# A helical minibinder on the sheet of a major exported protein

The surface that the binder covers is a stretch of β-sheet and its neighbouring loops on the major exported protein from Betaproteobacteria. It is rich in aromatic side chains and methionines, with polar and charged residues among them. The binder, 63 residues long, lays two helices across it. All structures and outcomes described here come from computation, and none has been measured.

Target sequence: MSDVLILDLGATIKGNCTITGYPDKIIVSSFSHNAYLPMGSDAGNTERTMGRAVLSEMSFSKSSDLSTTELFKACTQGTKIGPAKLNIGRVENGVYMNFMTYVMDNAMISQMSCSGGGGIPNDSFSINFTKIKADFTQQKTDSTSKGTGTWNWNLETMKAD

Starting binder sequence: SMTEEEMERILRKAQRNMRRSLRRIARAGYPEEARRAREFADRFFDELFRAMRRFFREEREAS

This is the structural model for those sequences.
Amino acid sequence: MSDVLILDLGATIKGNCTITGYPDKIIVSSFSHNAYLPMGSDAGNTERTMGRAVLSEMSFSKSSDLSTTELFKACTQGTKIGPAKLNIGRVENGVYMNFMTYVMDNAMISQMSCSGGGGIPNDSFSINFTKIKADFTQQKTDSTSKGTGTWNWNLETMKAD
Amino acid sequence: SMTEEEMERILRKAQRNMRRSLRRIARAGYPEEARRAREFADRFFDELFRAMRRFFREEREAS
């Protein structure tokens, strides 16, 4: 498996990445698009107003690293991260080549957990966002970028832009 | 370099994970909410796949 996932959460939440072009970013093991059902705390609520499923979340797993404590702080404090970027690429011949980037606007850490059982701890966390963009990139054999494609999705209107 | 098929595989895995989450919500007692979210998610991924395929088509035609 040569796919590499690099998460960029800005200057205040740094990880252990040493890949050229992505110093101090966060290496994650997996990502997924989540749906969840937000629930109110109103004990007197009736059947008709329970929460709605939400699709504005992406979840990640990783080994614990420098970012672990900052992710907990951001989650508990409701820190506004701004844009969060997930880079999807591959290492070929010792060089990282990026093929796709998700850009998540108005990102916040909505969930953070860390678990351990005697080895390196594993982190699980989620990012909530209001708009998502996907940038597609293809590399040429002479290491210049072949081109980019851009797709946007606005979660407020539930439409592609 | 990554092929259209490889990129599609990555994105289809993301779509399958989303659909699995929605099935769990439906089974937890919220089938209408899951159905509405599924319709939205399907449009989301349809548009994403269209954009990906357009990108790779334009790359082929430019070469």

Each candidate is built on the best design so far and compared with it. Mutations always refer to binder residues.

## The aromatic patch and the strand around target His33

The first candidate is Leu48Met/Phe56Leu, in the second helix. Leu48 rests against the target's Phe136 and Trp151, while Phe56 only grazes its Gln138. The ranking is essentially unchanged, and the starting design stays. Met48 keeps the contact with Trp151 but loses Phe136, and Leu56 remains peripheral. Exchanging these hydrophobic side chains together appears to offer nothing new.

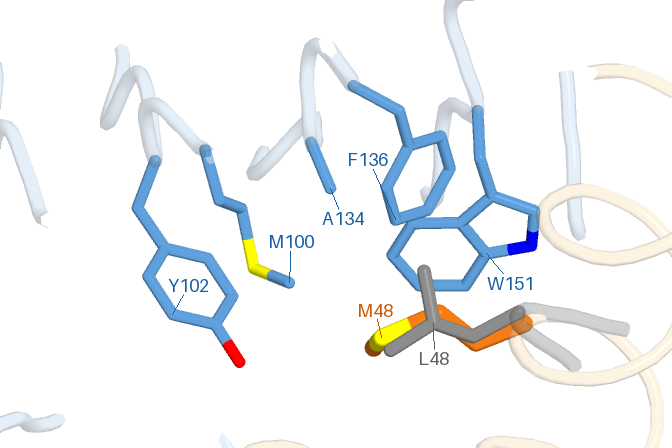
Leu48Met beside target Phe136 and Trp151, with the old side chain in gray, the new one in orange and target residues in blue. Only one of the repeated predictions is pictured each time, with dashes for its possible hydrogen bonds; the description keeps to bonds found in a majority of the models.

Ser21Gln lengthens a polar residue in the first helix that scarcely reaches target Ala35. The modelled interface improves greatly, and this becomes the best design so far. Gln21 hydrogen-bonds to the backbone of target His33 and Ala35 and lies against Asn34 and Ala35. Its amide can both donate and accept hydrogen bonds, and the longer side chain probably delivers it to backbone groups that serine cannot reach.

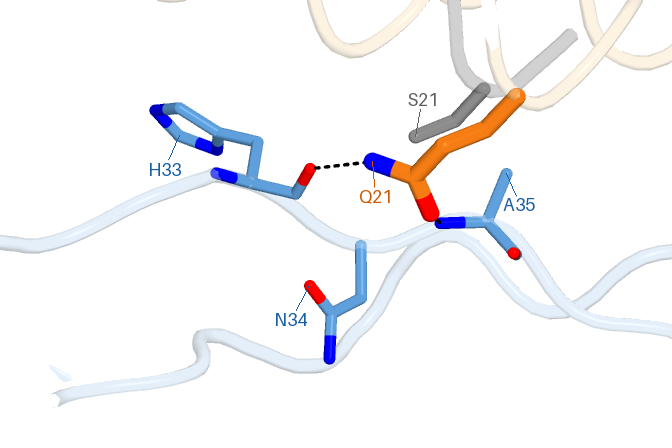
Ser21Gln with target His33, Asn34 and Ala35.

Ala37Pro/Phe45Leu alters the second helix, where Ala37 has no lasting contact with the target and Phe45 meets target His33. The candidate ranks far worse and is set aside. No reliable binding arrangement is predicted, so there are no new contacts to read. Proline may disturb the helix, and leucine may replace the aromatic ring poorly, but their effects cannot be separated.

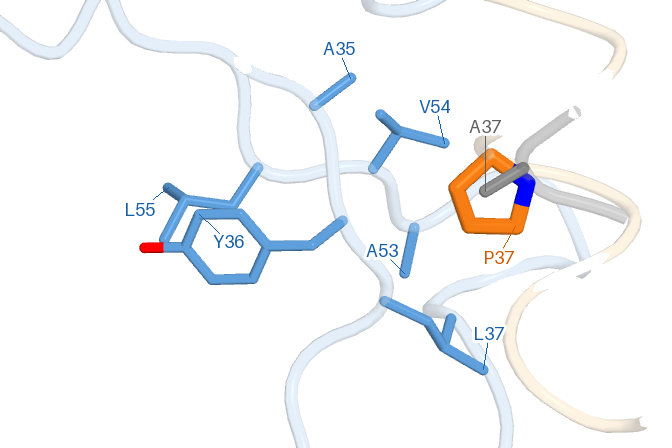
Ala37Pro near target Ala35, Tyr36, Leu37 and Leu55.

## The second helix, from target Arg52 to Gln138

Phe45His/Glu59Leu changes the ring that meets target His33, along with a glutamate that brushes target Gln138, Gly147 and Thr148. The modelled interface deteriorates, and the pair is dropped. Leu59 reaches the target's Gln138 and Lys146, but His45 finds no stable partner, and binder Gln21 loses its backbone hydrogen bonds. A more polar ring at position 45 may unsettle the region around His33, although this candidate does not isolate it.

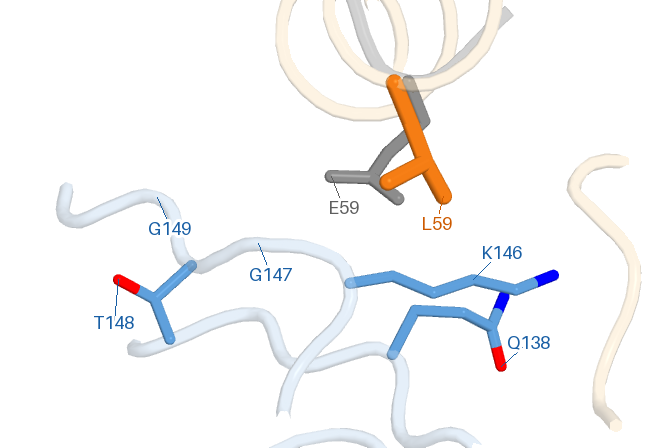
Glu59Leu beside target Gln138, Lys146, Gly147 and Thr148.

Phe40Glu puts a charge in place of a ring that lies against target Leu55 and Met158. This candidate ranks better, and Glu40 is carried forward with Gln21. The glutamate touches the same residues, while binder Leu48 gains a contact with target Tyr102. The nearby target Arg52 may favor a negative charge, but this model shows no salt bridge to it, and the contacts alone do not explain the gain.

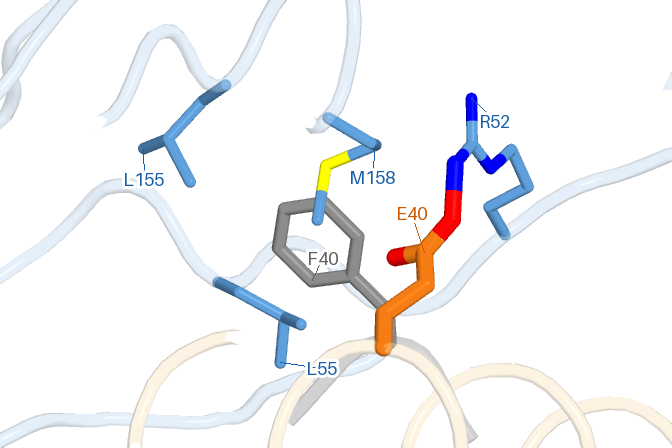
Phe40Glu with target Arg52, Leu55, Leu155 and Met158.

Next comes Glu59Leu alone, at a point when the glutamate lies against target Lys146. The modelled interface holds level, so the mutation is not kept. Leu59 touches target Gln138 instead, apparently an even trade. This also points to His45 as the likelier cause of the earlier loss, though that pair was made before Glu40 was present.

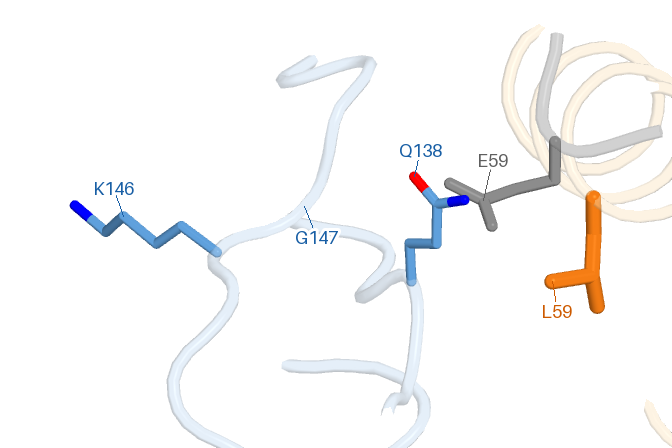
Glu59Leu with target Gln138, Lys146 and Gly147.

## The target backbone from His33 to Ala35

Gln21Asn shortens, by one methylene group, the side chain that hydrogen-bonds to the backbone of target His33 and Ala35 and touches Asn34. It ranks far worse, and glutamine stays. Asn21 only skims these residues and forms none of the hydrogen bonds. The amide is the same, so the likely problem is reach.

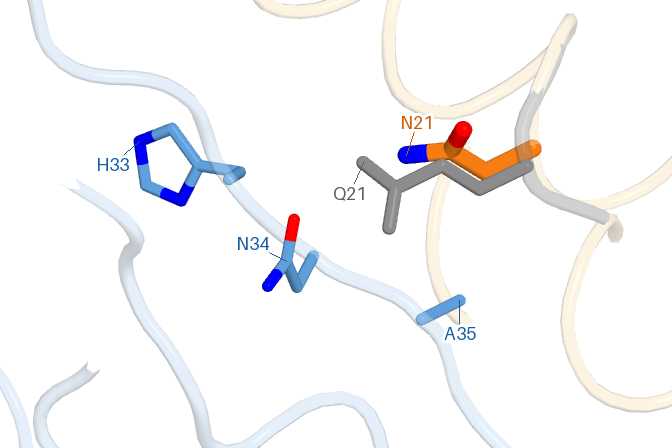
Gln21Asn beside target His33, Asn34 and Ala35.

Gln21Leu replaces that backbone-bonding amide with a hydrocarbon side chain of similar bulk. The modelled interface deteriorates sharply, and the mutation is discarded. Leu21 rests on target Ala35 but has no side-chain donor or acceptor. Hydrophobic contact seems a poor substitute where the target presents polar backbone groups.

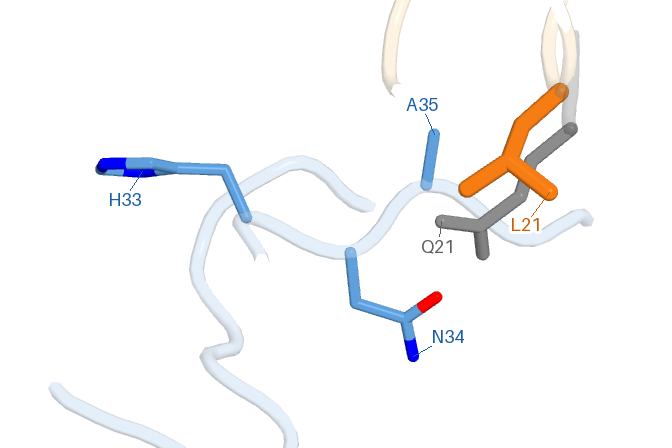
Gln21Leu with target His33, Asn34 and Ala35.

With Gln21Thr, a short, branched side chain bearing a hydroxyl takes over from the glutamine bonded to target His33 and Ala35. The result is a far worse ranking, and the best design so far is unchanged. Thr21 makes only glancing contact with Ala35. Like the original serine, it can form hydrogen bonds but probably stops too far from the target to do so.

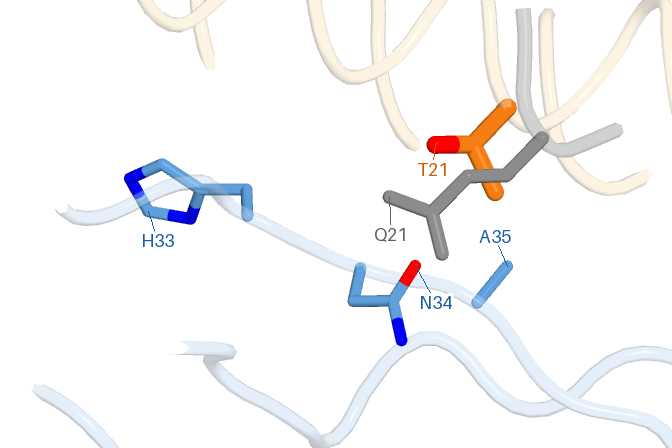
Gln21Thr next to target His33, Asn34 and Ala35.

## Side chains facing target Phe136, Phe31 and Ala35

Met52Gln changes a second-helix residue that lies against target Phe136. The candidate ranks worse and is not retained. Gln52 still touches the ring, so the list of contacts does not account for the loss. A plausible reason is chemical: an amide gives up favorable interactions with water when it is covered by a phenyl ring, whereas methionine's thioether suits such a neighbour.

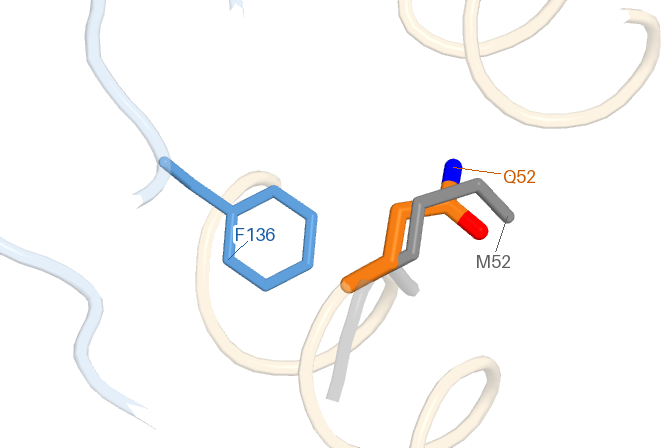
Met52Gln against target Phe136.

Ala14Pro/Met18Thr alters neighbouring turns of the first helix. Ala14 lightly touches target Phe31 and His33, and Met18 lies across target His33, Asn34 and Leu55. The modelled interface deteriorates, and neither mutation is kept. Pro14 meets target Phe31 and Ser32, and Thr18 hydrogen-bonds to the backbone of His33, but binder Gln21 loses its own bond to that residue. Helix strain from proline and the loss of methionine's packing could each outweigh the new contacts.

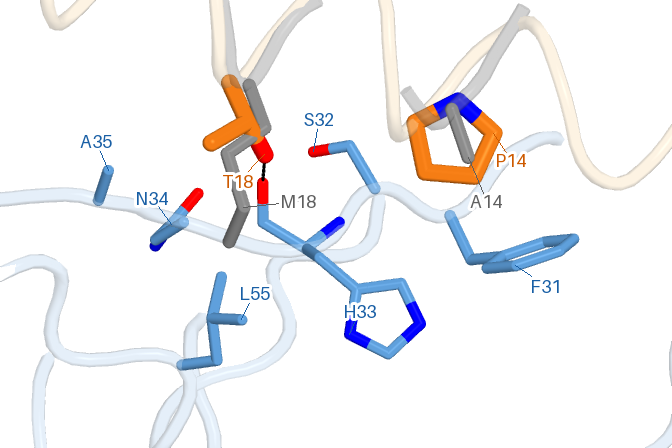
Ala14Pro/Met18Thr with target Phe31, Ser32, His33, Asn34 and Leu55.

Gln21Tyr sets a large phenolic ring where glutamine bonds to the backbone of target His33 and Ala35. It ranks far worse and is rejected. Tyr21 leans on Ala35 without making those hydrogen bonds. Binder Ile25 also loses target Tyr36, and binder Tyr30 and Glu33 lose target Leu37. The rigid ring probably misplaces its hydroxyl and holds this end of the binder away from the loop.

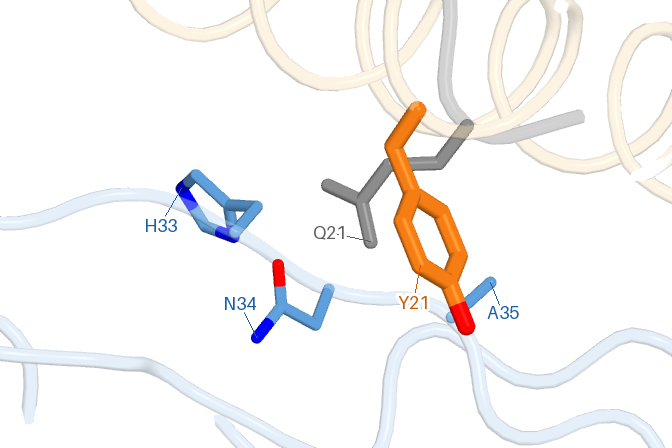
Gln21Tyr beside target His33, Asn34 and Ala35.

Leu22Ala trims the adjacent binder residue, which touches target Ala35. The modelled interface deteriorates markedly, so leucine remains. Ala22 has no sustained contact with the target, and Gln21, though itself unchanged, loses its backbone hydrogen bonds. Leu22 therefore seems to do more than its modest contact suggests, perhaps holding the helix at the position that the glutamine requires.

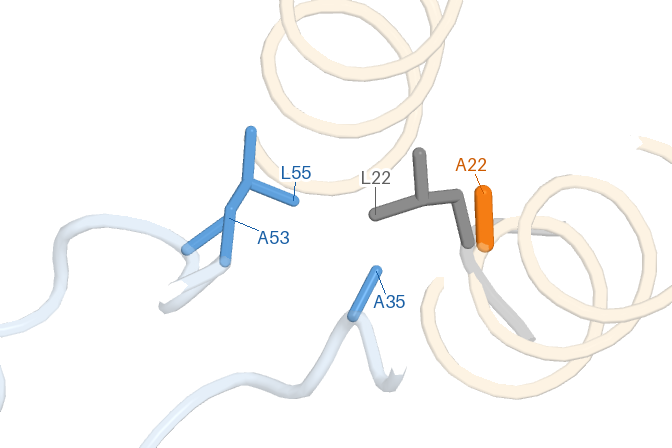
Leu22Ala with target Ala35, Ala53 and Leu55.

## The hydrophobic site at target Phe99 and Met100

Met7Leu/Glu59Leu changes residues near the two ends of the binder chain. Met7 contacts target Phe99 and Met100, and Glu59 contacts target Lys146. The candidate ranks better and becomes the best design so far, adding both leucines to Gln21 and Glu40. The binder shifts on the target: Leu7 reaches Phe136 as well as Phe99 and Met100, Leu59 meets Gln138 and Trp151, and Thr3 gains Phe99 and Gln138. Since Glu59Leu alone was neutral in the same design, the gain presumably needs Leu7, either by itself or together with Leu59. Leucine may fit this hydrophobic site more snugly than flexible methionine.

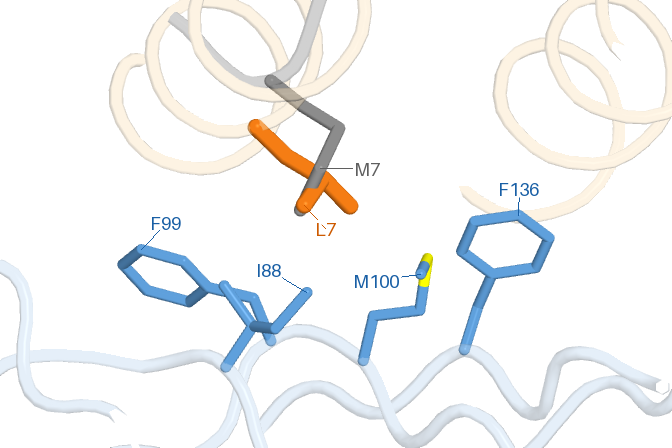
Met7Leu among target Ile88, Phe99, Met100 and Phe136.

Leu7Trp enlarges the side chain seated against target Phe99, Met100 and Phe136. A far worse ranking follows, and Leu7 stays. Trp7 gains target Ile88 but loses Phe136, while binder Thr3 comes away from Phe99 and Gln138. The indole is probably too bulky to sit where leucine does.

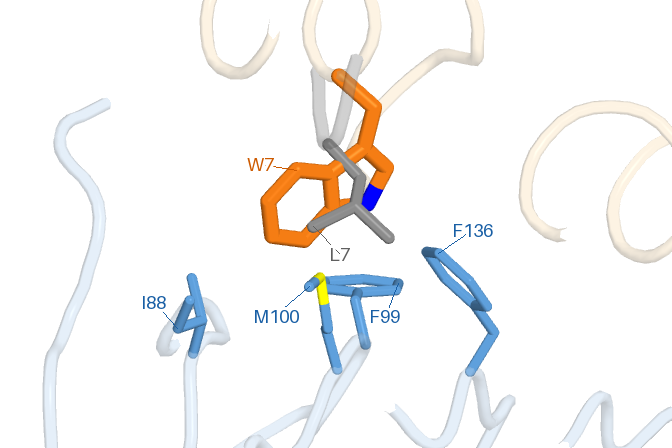
Leu7Trp among target Ile88, Phe99, Met100 and Phe136.

Leu7Ile/Phe44Tyr combines two conservative changes. Leu7 touches target Phe99, Met100 and Phe136, and Phe44 touches target His33, Ile132, Thr157 and Met158. The modelled interface deteriorates severely, and the pair is abandoned. Ile7 keeps the same partners, whereas Tyr44 loses Thr157 and Met158. The added hydroxyl may fit badly in a largely nonpolar site, but isoleucine's branching close to the helix backbone could also contribute, and neither change is tested alone.

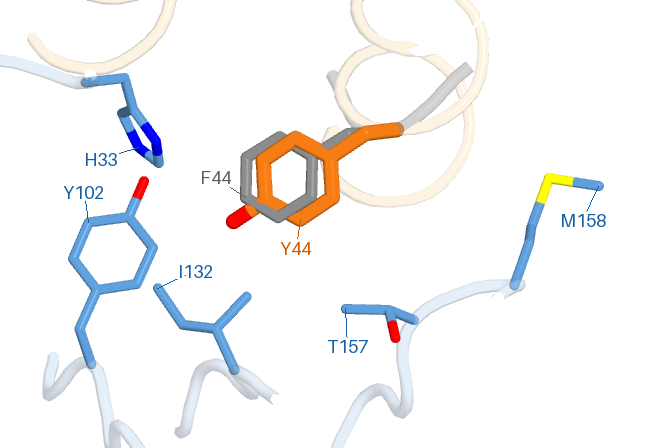
Phe44Tyr with target His33, Tyr102, Ile132, Thr157 and Met158.

## Target Arg52 and the middle of the interface

Glu40Leu replaces a glutamate that, in the best design so far, now forms a salt bridge with target Arg52. It ranks worse, and Glu40 is retained. Leu40 touches target Met158, the salt bridge is gone, and the binder shifts, with its Phe44 losing target Thr157. Both phenylalanine and leucine have ranked below glutamate here, which suggests that the position favors a negative charge over hydrophobic bulk.

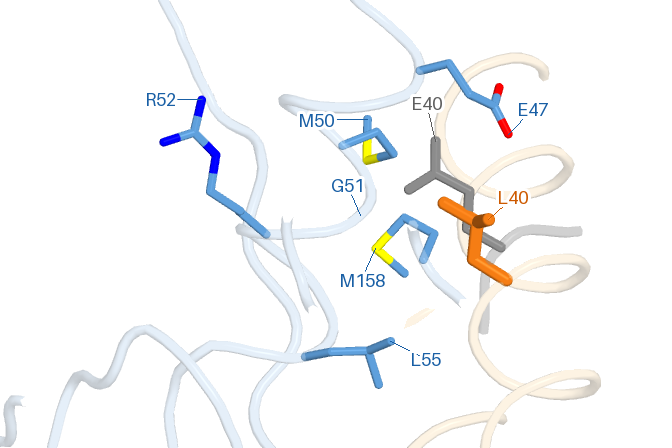
Glu40Leu with target Arg52, Leu55 and Met158.

Gln21Thr/Ala51Gly changes the glutamine bonded to the backbone of target His33 and Ala35, together with an alanine that touches target Leu155. The candidate ranks far worse and goes no further. Thr21 makes no persistent contact, and Gly51 merely brushes target Phe136. Gln21Thr alone caused a large loss in an earlier design and could explain this one. Glycine tends to loosen helices, but its share here is unknown.

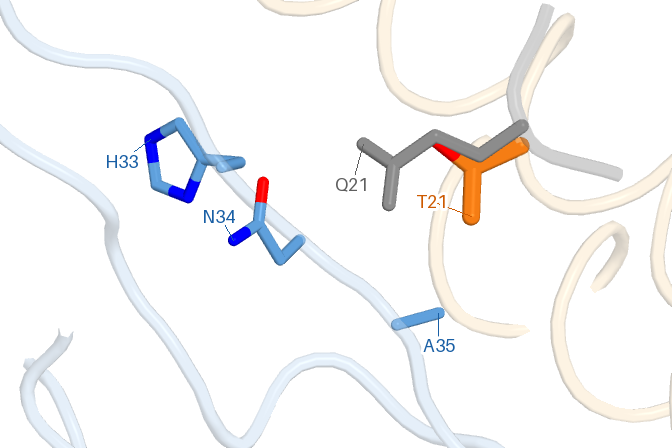
Gln21Thr beside target His33, Asn34 and Ala35.

Met18Ala shortens a first-helix side chain that contacts target His33 and Leu55. The modelled interface deteriorates, and methionine stays. Ala18 only grazes target His33 and Ala35, the binder shifts, and its Phe44 loses target Thr157 and Met158. As the threonine variant also suggested, this position probably needs a long nonpolar side chain to fill the space toward Leu55.

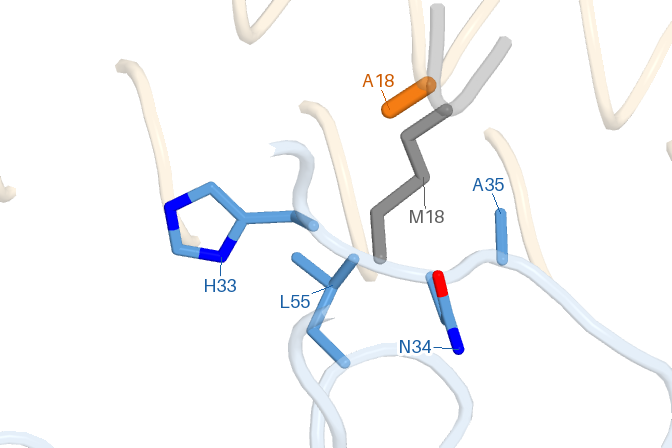
Met18Ala with target His33, Asn34, Ala35 and Leu55.

## The complete interface

The best design overall carries Met7Leu/Ser21Gln/Phe40Glu/Glu59Leu. It ranks far better than the starting design, and its interface is predicted with confidence.

Final binder sequence: SMTEEELERILRKAQRNMRRQLRRIARAGYPEEARRAREEADRFFDELFRAMRRFFRELREAS

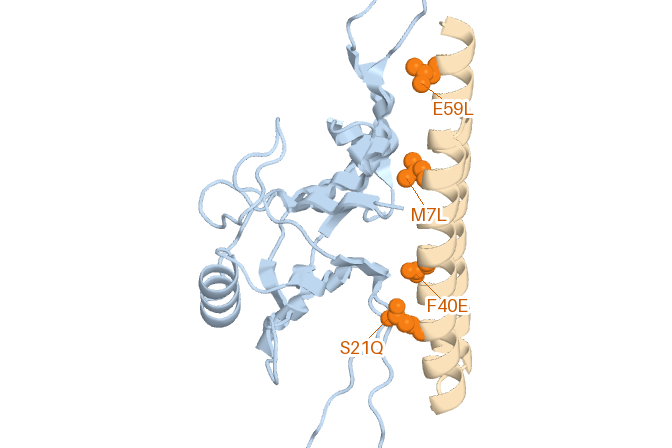
The whole final complex, with the target in pale blue, the binder in pale orange and the side chains that differ from the start as orange spheres.

## What this target asks of a binder

The predictions favor, most clearly, glutamine at binder position 21, where its length and amide match the backbone of target His33 and Ala35. Serine, threonine, asparagine, leucine and tyrosine all rank far below it. Its hydrogen bonds appear to depend on the surrounding packing, so the models also favor keeping Leu22 against target Ala35 and Met18 against target His33 and Leu55. The binder's Phe45 beside His33 seems worth keeping too, though it was only changed in pairs.

On the hydrophobic face, the predictions favor fit over size. Position 7 suits leucine against target Phe99, Met100 and Phe136, and position 52 suits methionine against Phe136. Binder Phe44, Leu48 and Phe55 supply further nonpolar contact in the final model, although none was varied alone. At the margins, position 40 prefers glutamate near target Arg52, while position 59 accepts either glutamate or leucine and is kept as leucine alongside Leu7.

The predictions argue against tryptophan at position 7, an amide at 52, alanine at 18 or 22, and phenylalanine or leucine at 40. Proline or glycine within the helices and tyrosine at 44 also call for caution, though each appeared only alongside another mutation.